The target was (R)-specific enoyl-CoA hydratase: MSNIHIGASASWSKTITMADIRAFAALTGDENPLHVDEAFAQTTRFGRPIAHGMLVASLISTVLSRRLPGPGTIYLSQSLDFVRPVYPGDTITALVEVIEIRDDKPVVTLITRCVNQHGEEVVRGRAVVLAPRT

The starting binder was a nanobody of 122 residues: EVQLLESGGGEVQPGGSLRLSCAASGFTISDRFLSWYRQAPGKQREWVSVIALEGSTNYAESVKGRFTISRDNAKNTLYLQMSSLRAEDTAVYYCTSKDLRGADVDKSPTYWGQGTLVTVKP

Backbone model:
């Protein structure tokens, strides 16, 4: 639990591309036409394909494992609300902030979110993780 | 008091370069989500570039490879280096700052500068 403290935060940014969406669909089998079929997406209120909520949320895992708490972090739980769509070309910043650290175990609770290039929240939630040993 | 002040705009020939500055006061820029936006006359404001807290940068497709966002934490200043400028880059350029921490980021205010005009001659 090296430099982990209440209020510590970290982030990671990525532009979500149509290639990323297709790769995620192929990898997971989630080929919902909302994500991969331009003609179908045009008939929806979004008008374009949107990224899988789970693809966007996966950037939270990147922050946790690369930045805070860092390499060796073990995911225990994650809550997610998907609050705005993400379109191909949107730049998404995932951010985590420590809100609780248990006294007896290296268990850390973090607020987690993703925002688009306009600073609008697209995903919100909380993670509980096991921080790496020091 | 939070303030952002852009400078460095002006007239430039196509293919030319300009460096915009955004001097910040009332907060430390390394703690913030920092962006550039632009607005051409009669058009909607559009996002240009972002630099995240950890220093990751990203760009709108229309400027990728031509514009570079950076910051100098010691001077508390955000920059936009623009090169290979085109007529369609003519706009008022704004810098912005937003604190992404806390329980409700949608209620966190986005602070805006007054803007600096960039004109690329035809």
């Amino acid at each position: 639990m090296s430099n982990i403290h209440i209020g510590a935060s970290a982030s990671w940014s990525k532009t979500i591309t149509m290639a990323d969406i297709r790769a995620f669909a192929a990898l997971t089998g989630d080929e919902n036409p909302l994500h991969v079929d331009e003609a179908f997406a045009q008939t929806t209120r979004f008008g374009r394909p949107i990224a899988h909520g789970m693809l966007v949320a996966s950037l939270i895992s990147t922050v946790l494992s690369r930045r805070l708490p860092g390499p060796g972090t073990i995911y225990l739980s994650q809550s997610l609300d998907f609050v705005r769509p993400v379109y191909p070309g949107d730049t998404i910043t995932a951010l985590v902030e420590v809100i609780e650290i248990r006294d007896d175990k290296p268990v850390v609770t973090l607020i987690t979110r993703c925002v688009n290039q306009h600073g609008e929240e697209v995903v919100r939630g909380r993670a509980v993780v096991l921080a790496p040993r020091t | 008091e939070v303030q952002l002040l852009e400078s460095g705009g002006g007239e430039v020939q196509p293919g030319g370069s300009l460096r915009l500055s955004c001097a910040a006061s009332g907060f430390t820029i390394s703690d913030r989500f920092l962006s550039w936006y632009r607005q051409a006359p009669g058009k909607q404001r559009e996002w240009v570039s972002v630099i995240a807290l950890e220093g990751s940068t990203n760009y709108a497709e229309s400027v990728k490879g031509r514009f570079t966002i950076s910051r100098d934490n010691a001077k508390n200043t955000l920059y936009l280096q623009m090169s290979s400028l085109r007529a369609e880059d003519t706009a008022v350029y704004y810098c912005t700052s937003k604190d992404l921490r806390g329980a409700d980021v949608d209620k966190s205010p986005t602070y805006w500068g007054q803007g600096t005009l960039v004109t690329v001659k035809p």

The site lay mainly on the target's strands, including S11 to S13, T91, T93, L95, R113 and V115, and on the loop running from Q117 to E121. All three CDRs of the binder reached it, as did framework residues Y37 and W47. Numbering is sequential along each chain and follows no antibody scheme.

All structures and binding outcomes here were computed, and none was measured. Each design was made from the baseline, the best variant up to that point, and compared with it.

## Design 1: D104I

D104, in CDR3, only grazed target R113. With isoleucine there, predicted binding was weaker, and the baseline stood. I104 found no lasting contact, so the replacement may have traded a loose attraction to the arginine for exposed hydrophobic surface.

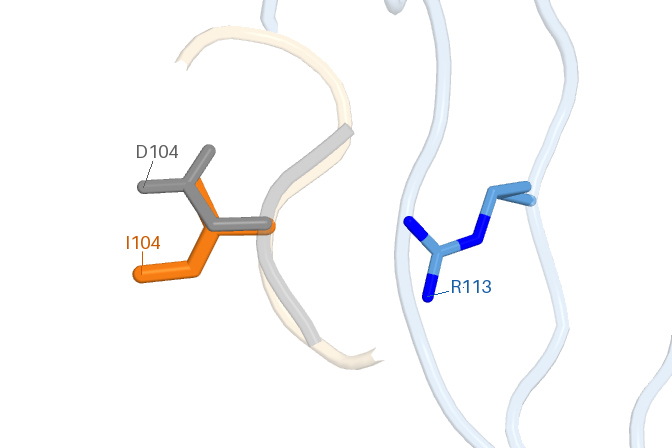
D104I beside target R113, with the old side chain gray, the new one orange and the target blue. These views use one predicted model apiece and draw its polar contacts as dashes; some don't hold up in repeat predictions, and the text doesn't count them.

## Design 2: L100E/D106H

In CDR3, L100 lay against target L95 and V115, while D106 formed a salt bridge with target R84. The pair was computed to be highly unfavorable and was dropped. No reliable pose emerged. A charge on the hydrophobic patch was a plausible cause, although the two replacements were not separated.

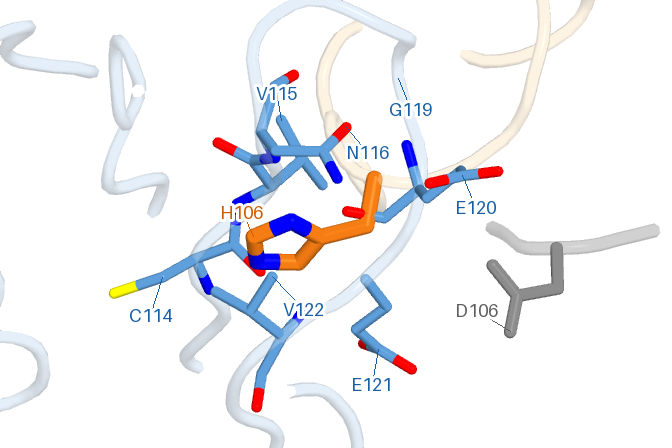
D106H laid onto the baseline pose, near target V115, G119, E120 and E121.

## Design 3: V105I

V105 of CDR3 rested on target R113 and E121. Isoleucine left predicted binding essentially unchanged, so valine stayed. I105 had the same partners, suggesting that the extra methyl group fitted but added little. Some CDR2 contacts also rearranged.

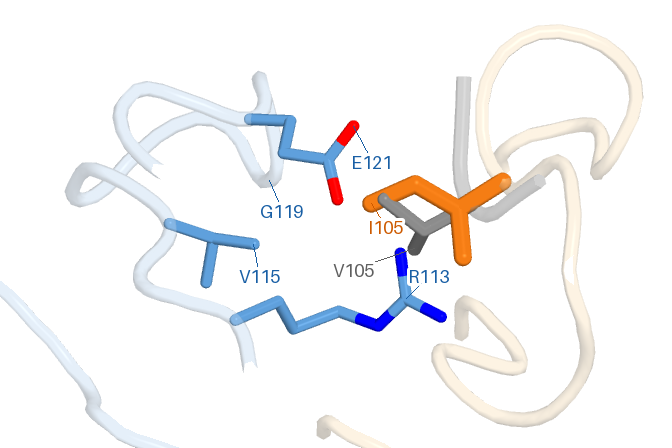
V105I with target R113, V115, G119 and E121.

## Design 4: S56V

S56, in CDR2, made only glancing contact with target S13. Predicted binding was much stronger with valine, and this design became the baseline. V56 lay across target S11, W12 and S13. Nearby, binder L53 gained a backbone hydrogen bond to target S11 and contact with L95, while binder E54 left target S11 and R67. The branched side chain probably covered the strand better than serine could.

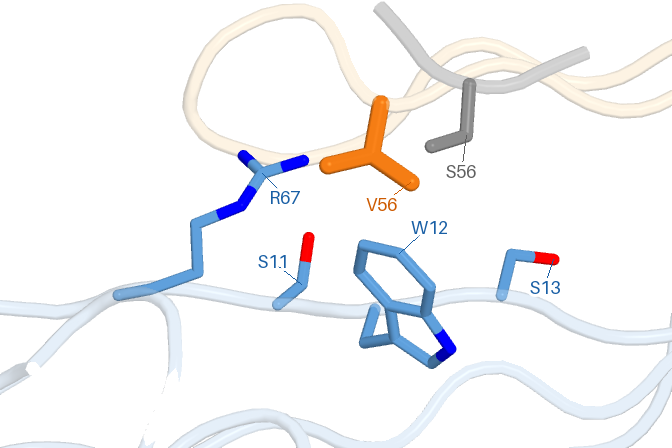
S56V with target S11, W12, S13 and R67.

## Design 5: N58H

N58 of CDR2 hydrogen-bonded to target S13 and leaned on T91. Histidine made predicted binding far weaker and was not kept. H58 reached target D90, T91 and Q117, with a hydrogen bond to T91, but binder L53 lost its hold on target S11 and L95, and binder F33 left target V115. The larger ring may have disturbed the binder's seating, despite some new CDR3 contacts.

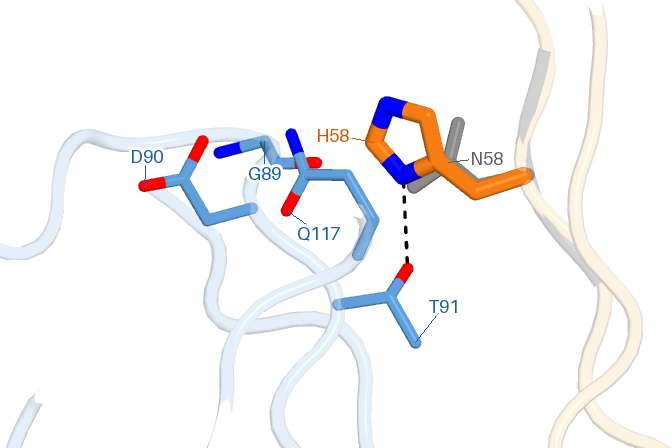
N58H, with the old binder laid onto the new pose, near target G89, D90, T91 and Q117.

## Design 6: F33W/S35I

In CDR1, F33 contacted target T93, V115, Q117 and G119, and S35 brushed target Q117. Enlarging both was computed to be strongly unfavorable, and neither change was retained. The complex could not be placed with confidence. Crowding against the target loop was possible from either position.

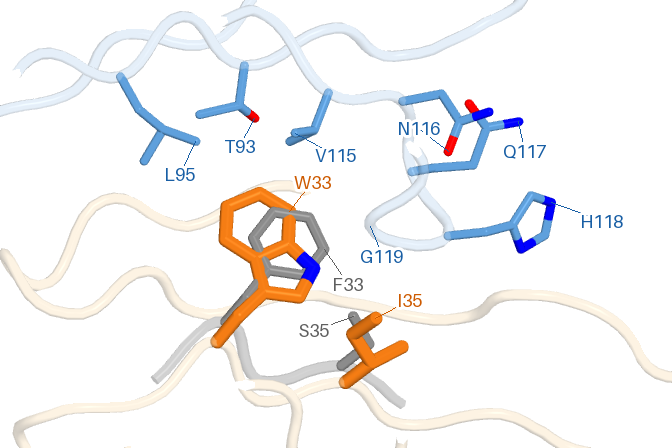
F33W/S35I with target T93, L95 and V115 through G119.

## Design 7: K98H

K98 of CDR3 lay against target G119. Predicted binding was much weaker with histidine, so lysine remained. There was no dependable pose to inspect, but a short, largely neutral ring may have lacked the reach or charge of lysine.

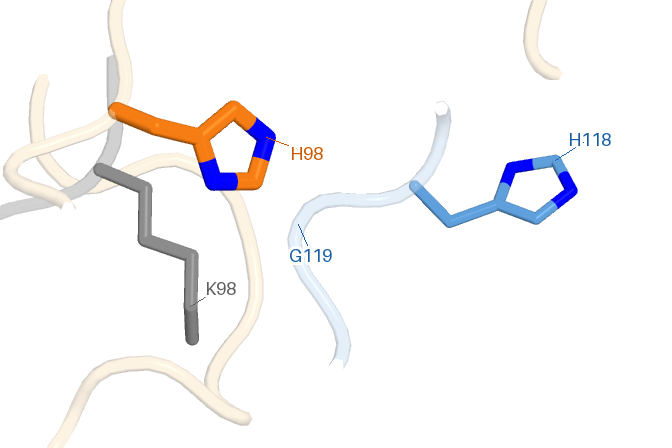
K98H beside target H118 and G119.

## Design 8: E54D/L100I

E54 in CDR2 touched target A10, and L100 in CDR3 covered target L95 and V115. Together the replacements were computed to be favorable, and both entered the baseline.

The pose shifted. D54 settled against target W12 and S13, hydrogen-bonding to the serine's backbone and side chain. I100 kept the hydrophobic contacts and made a backbone hydrogen bond to target R113. Binder W47, V50 and N58 gained contacts with target H118, Q117 and G89, respectively, while binder Y37 lost target H118 and binder F33 lost target T93. The shorter acid seemed well matched to the strand, but neither replacement could be credited alone.

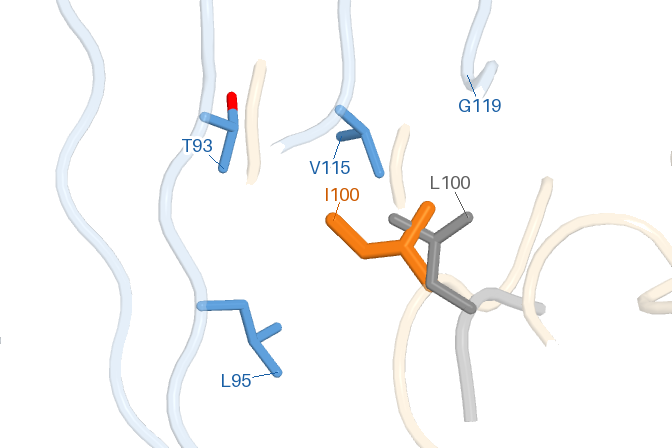
L100I with target T93, L95, V115 and G119.

## Design 9: D54S/T57E

D54 held target W12 and S13, whereas its CDR2 neighbor T57 scarcely reached target T91. Much weaker predicted binding followed, leaving the baseline in place. S54 kept a hydrogen bond to target S13 but lost the backbone bond and the close packing, and E57 remained peripheral. The losses at position 54 offered the likelier explanation, though the new charge at 57 could have contributed.

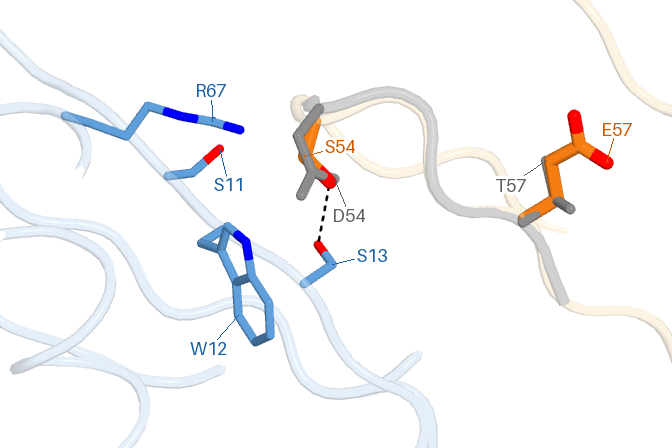
D54S/T57E with target S11, W12, S13 and R67.

## Design 10: S35T/D106N

Binder S35 skimmed target Q117. Binder D106 paired with target R84 and hydrogen-bonded to the backbone of target E121, close to that residue's negative charge. The combination was computed to be about neutral and was not adopted. T35 stayed in marginal contact, and N106 only brushed target E121 and R124. Relief of charge repulsion may have offset the lost salt bridge.

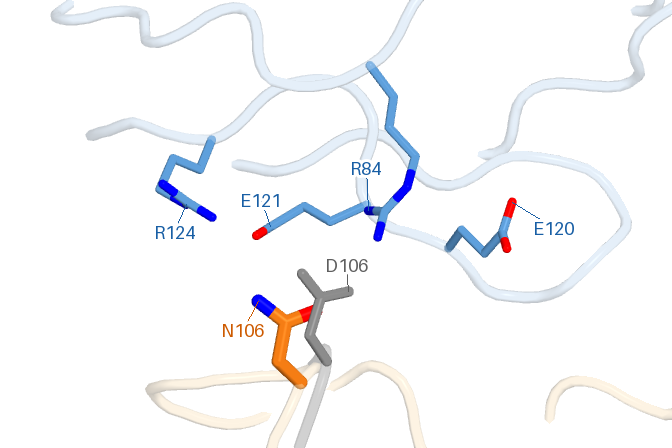
D106N with target R84, E120, E121 and R124.

## Design 11: S35Y/D54F

Aromatic rings replaced S35, at the edge of target Q117, and D54, the partner of target W12 and S13. Predicted binding was far weaker, and the design was set aside. It gave no trustworthy pose. Bulk at either position, or the loss of aspartate's hydrogen bonds, could have been responsible.

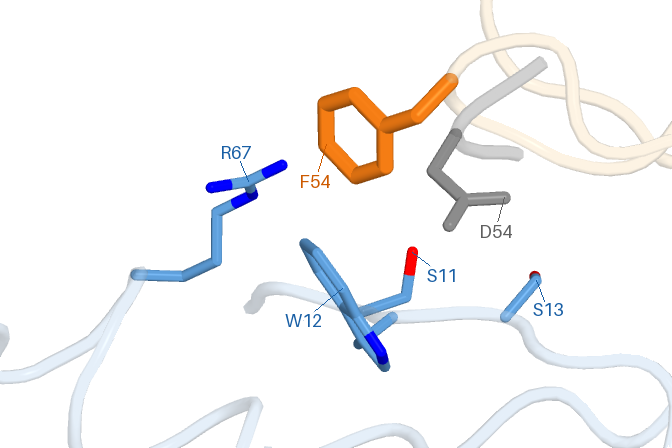
D54F with target S11, W12, S13 and R67.

## Design 12: F33L

In this baseline, F33 of CDR1 rested on target Q117 and G119. Leucine gave stronger predicted binding and was carried forward. L33 itself made only light contact with target T93 and N116 through G119. However, binder Y37 regained its hydrogen bond to target H118 and binder I100 reached target T93, although binder N58 lost its packing against target T91. A smaller side chain may have let its neighbors settle closer.

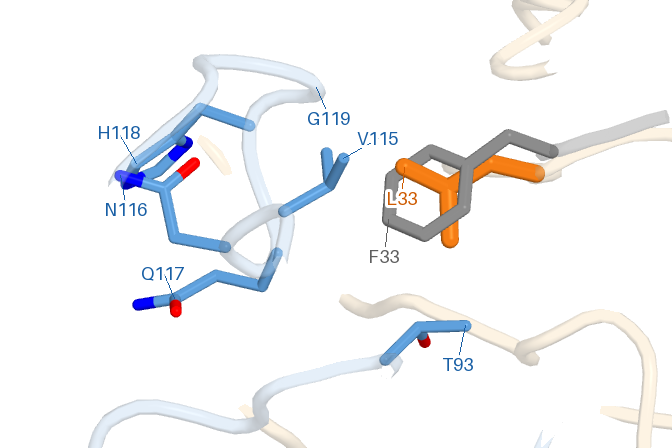
F33L with target T93 and V115 through G119.

## Design 13: R101I

R101 of CDR3 leaned on target L95. Its replacement was computed to be unfavorable, and arginine stayed. I101 only skirted target S9, L95, E97 and R113, and the backbone of binder G102 lost its hydrogen bond to target E97. Arginine's length, and perhaps its charge near that glutamate, probably helped position the loop.

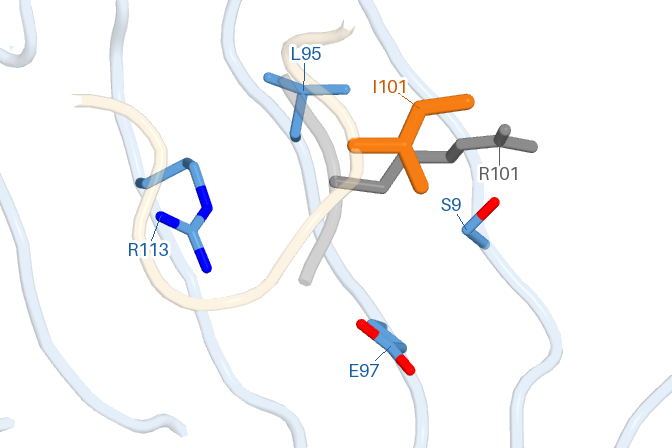
R101I with target S9, L95, E97 and R113.

## Design 14: S35D

S35 of CDR1 had only a faint contact with target Q117. With aspartate, predicted binding was much weaker, so serine was retained. No pose was reliable enough for contacts to explain this. One possibility was that the position was too sheltered from water to accept a charge.

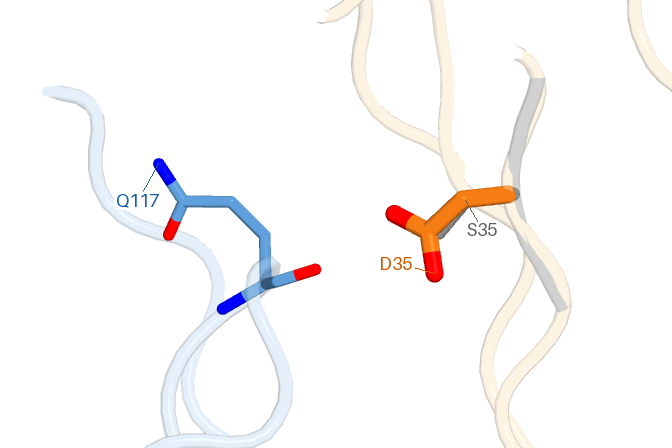
S35D laid onto the baseline pose, beside target Q117.

## Design 15: D54I

Binder D54 sat against target W12 and S13 and hydrogen-bonded to the latter. Isoleucine was computed to be highly unfavorable and was discarded. I54 preserved the packing but formed no hydrogen bonds, which suggested that aspartate's polar contacts mattered more than simply filling the space.

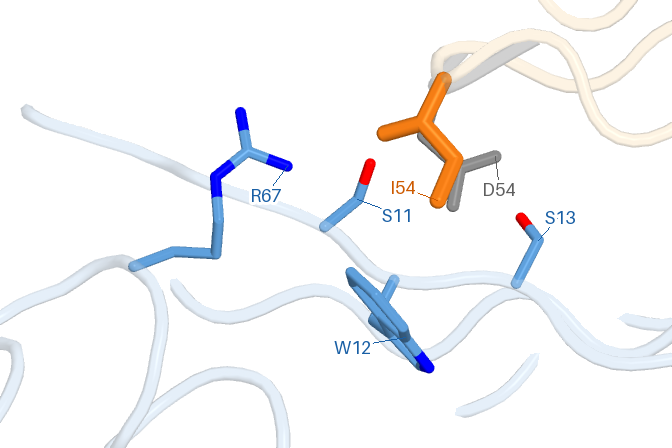
D54I with target S11, W12, S13 and R67.

## Design 16: V105Q

Binder V105 now rested on target R113 alone. Glutamine made predicted binding far weaker, and the baseline held. Q105 contacted target R113 and E121 and hydrogen-bonded to the backbone of G119, while binder D106 lost its salt bridge to target R84. Design 10 had tolerated losing that bridge, so the cost of partly burying a polar amide may also have mattered.

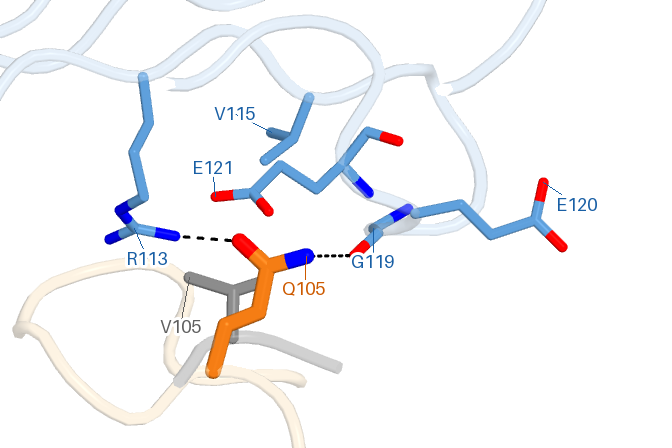
V105Q with target R113, V115, G119, E120 and E121.

## Design 17: V105K

Lysine next replaced the same valine against target R113. Predicted binding was weaker, and valine again remained. K105 made little contact with the arginine, and the links from binder G102 to target E97 and from binder D106 to target R84 disappeared. Repulsion between positive side chains may have loosened CDR3.

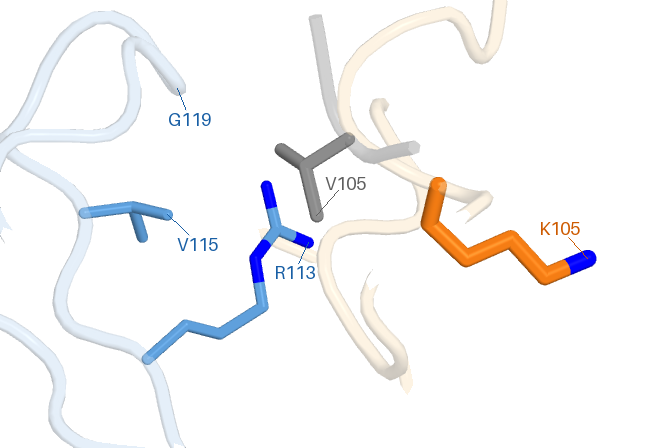
V105K with target R113, V115 and G119.

## What the target favored

The best variant was design 12, carrying F33L/E54D/S56V/L100I. Its interface was modelled with confidence, and its predicted binding was much stronger than that of the starting binder.

Its sequence was: EVQLLESGGGEVQPGGSLRLSCAASGFTISDRLLSWYRQAPGKQREWVSVIALDGVTNYAESVKGRFTISRDNAKNTLYLQMSSLRAEDTAVYYCTSKDIRGADVDKSPTYWGQGTLVTVKP

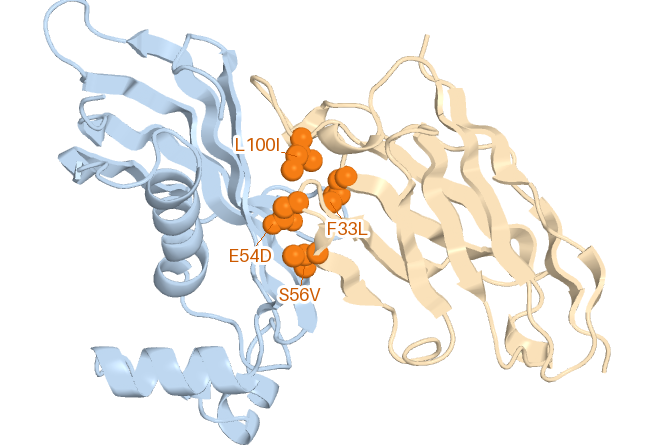
The whole final complex, with the target pale blue, the binder pale orange and side chains that differ from the start as orange spheres.

In CDR2, the predictions favored valine at 56 against target S13, the clearest single gain, and a short hydrogen-bonding aspartate at 54 beside it. Asparagine suited 58 better than histidine. In CDR3, they favored a branched hydrophobic residue at 100 over target T93, L95 and V115, valine or isoleucine at 105 against target R113, and long basic side chains at 98 and 101. The salt bridge from binder D106 appeared dispensable.

Facing the target loop, where binder Y37, W47 and V50 made contact, the predictions preferred leucine to phenylalanine at 33 and a small neutral residue at 35. They disfavored an acid at 35, loss of hydrogen bonding at 54, isoleucine at 101 or 104, and long polar or positive side chains at 105. Added bulk in CDR1 and a charge at 100 also looked unfavorable, although that evidence came only from paired replacements.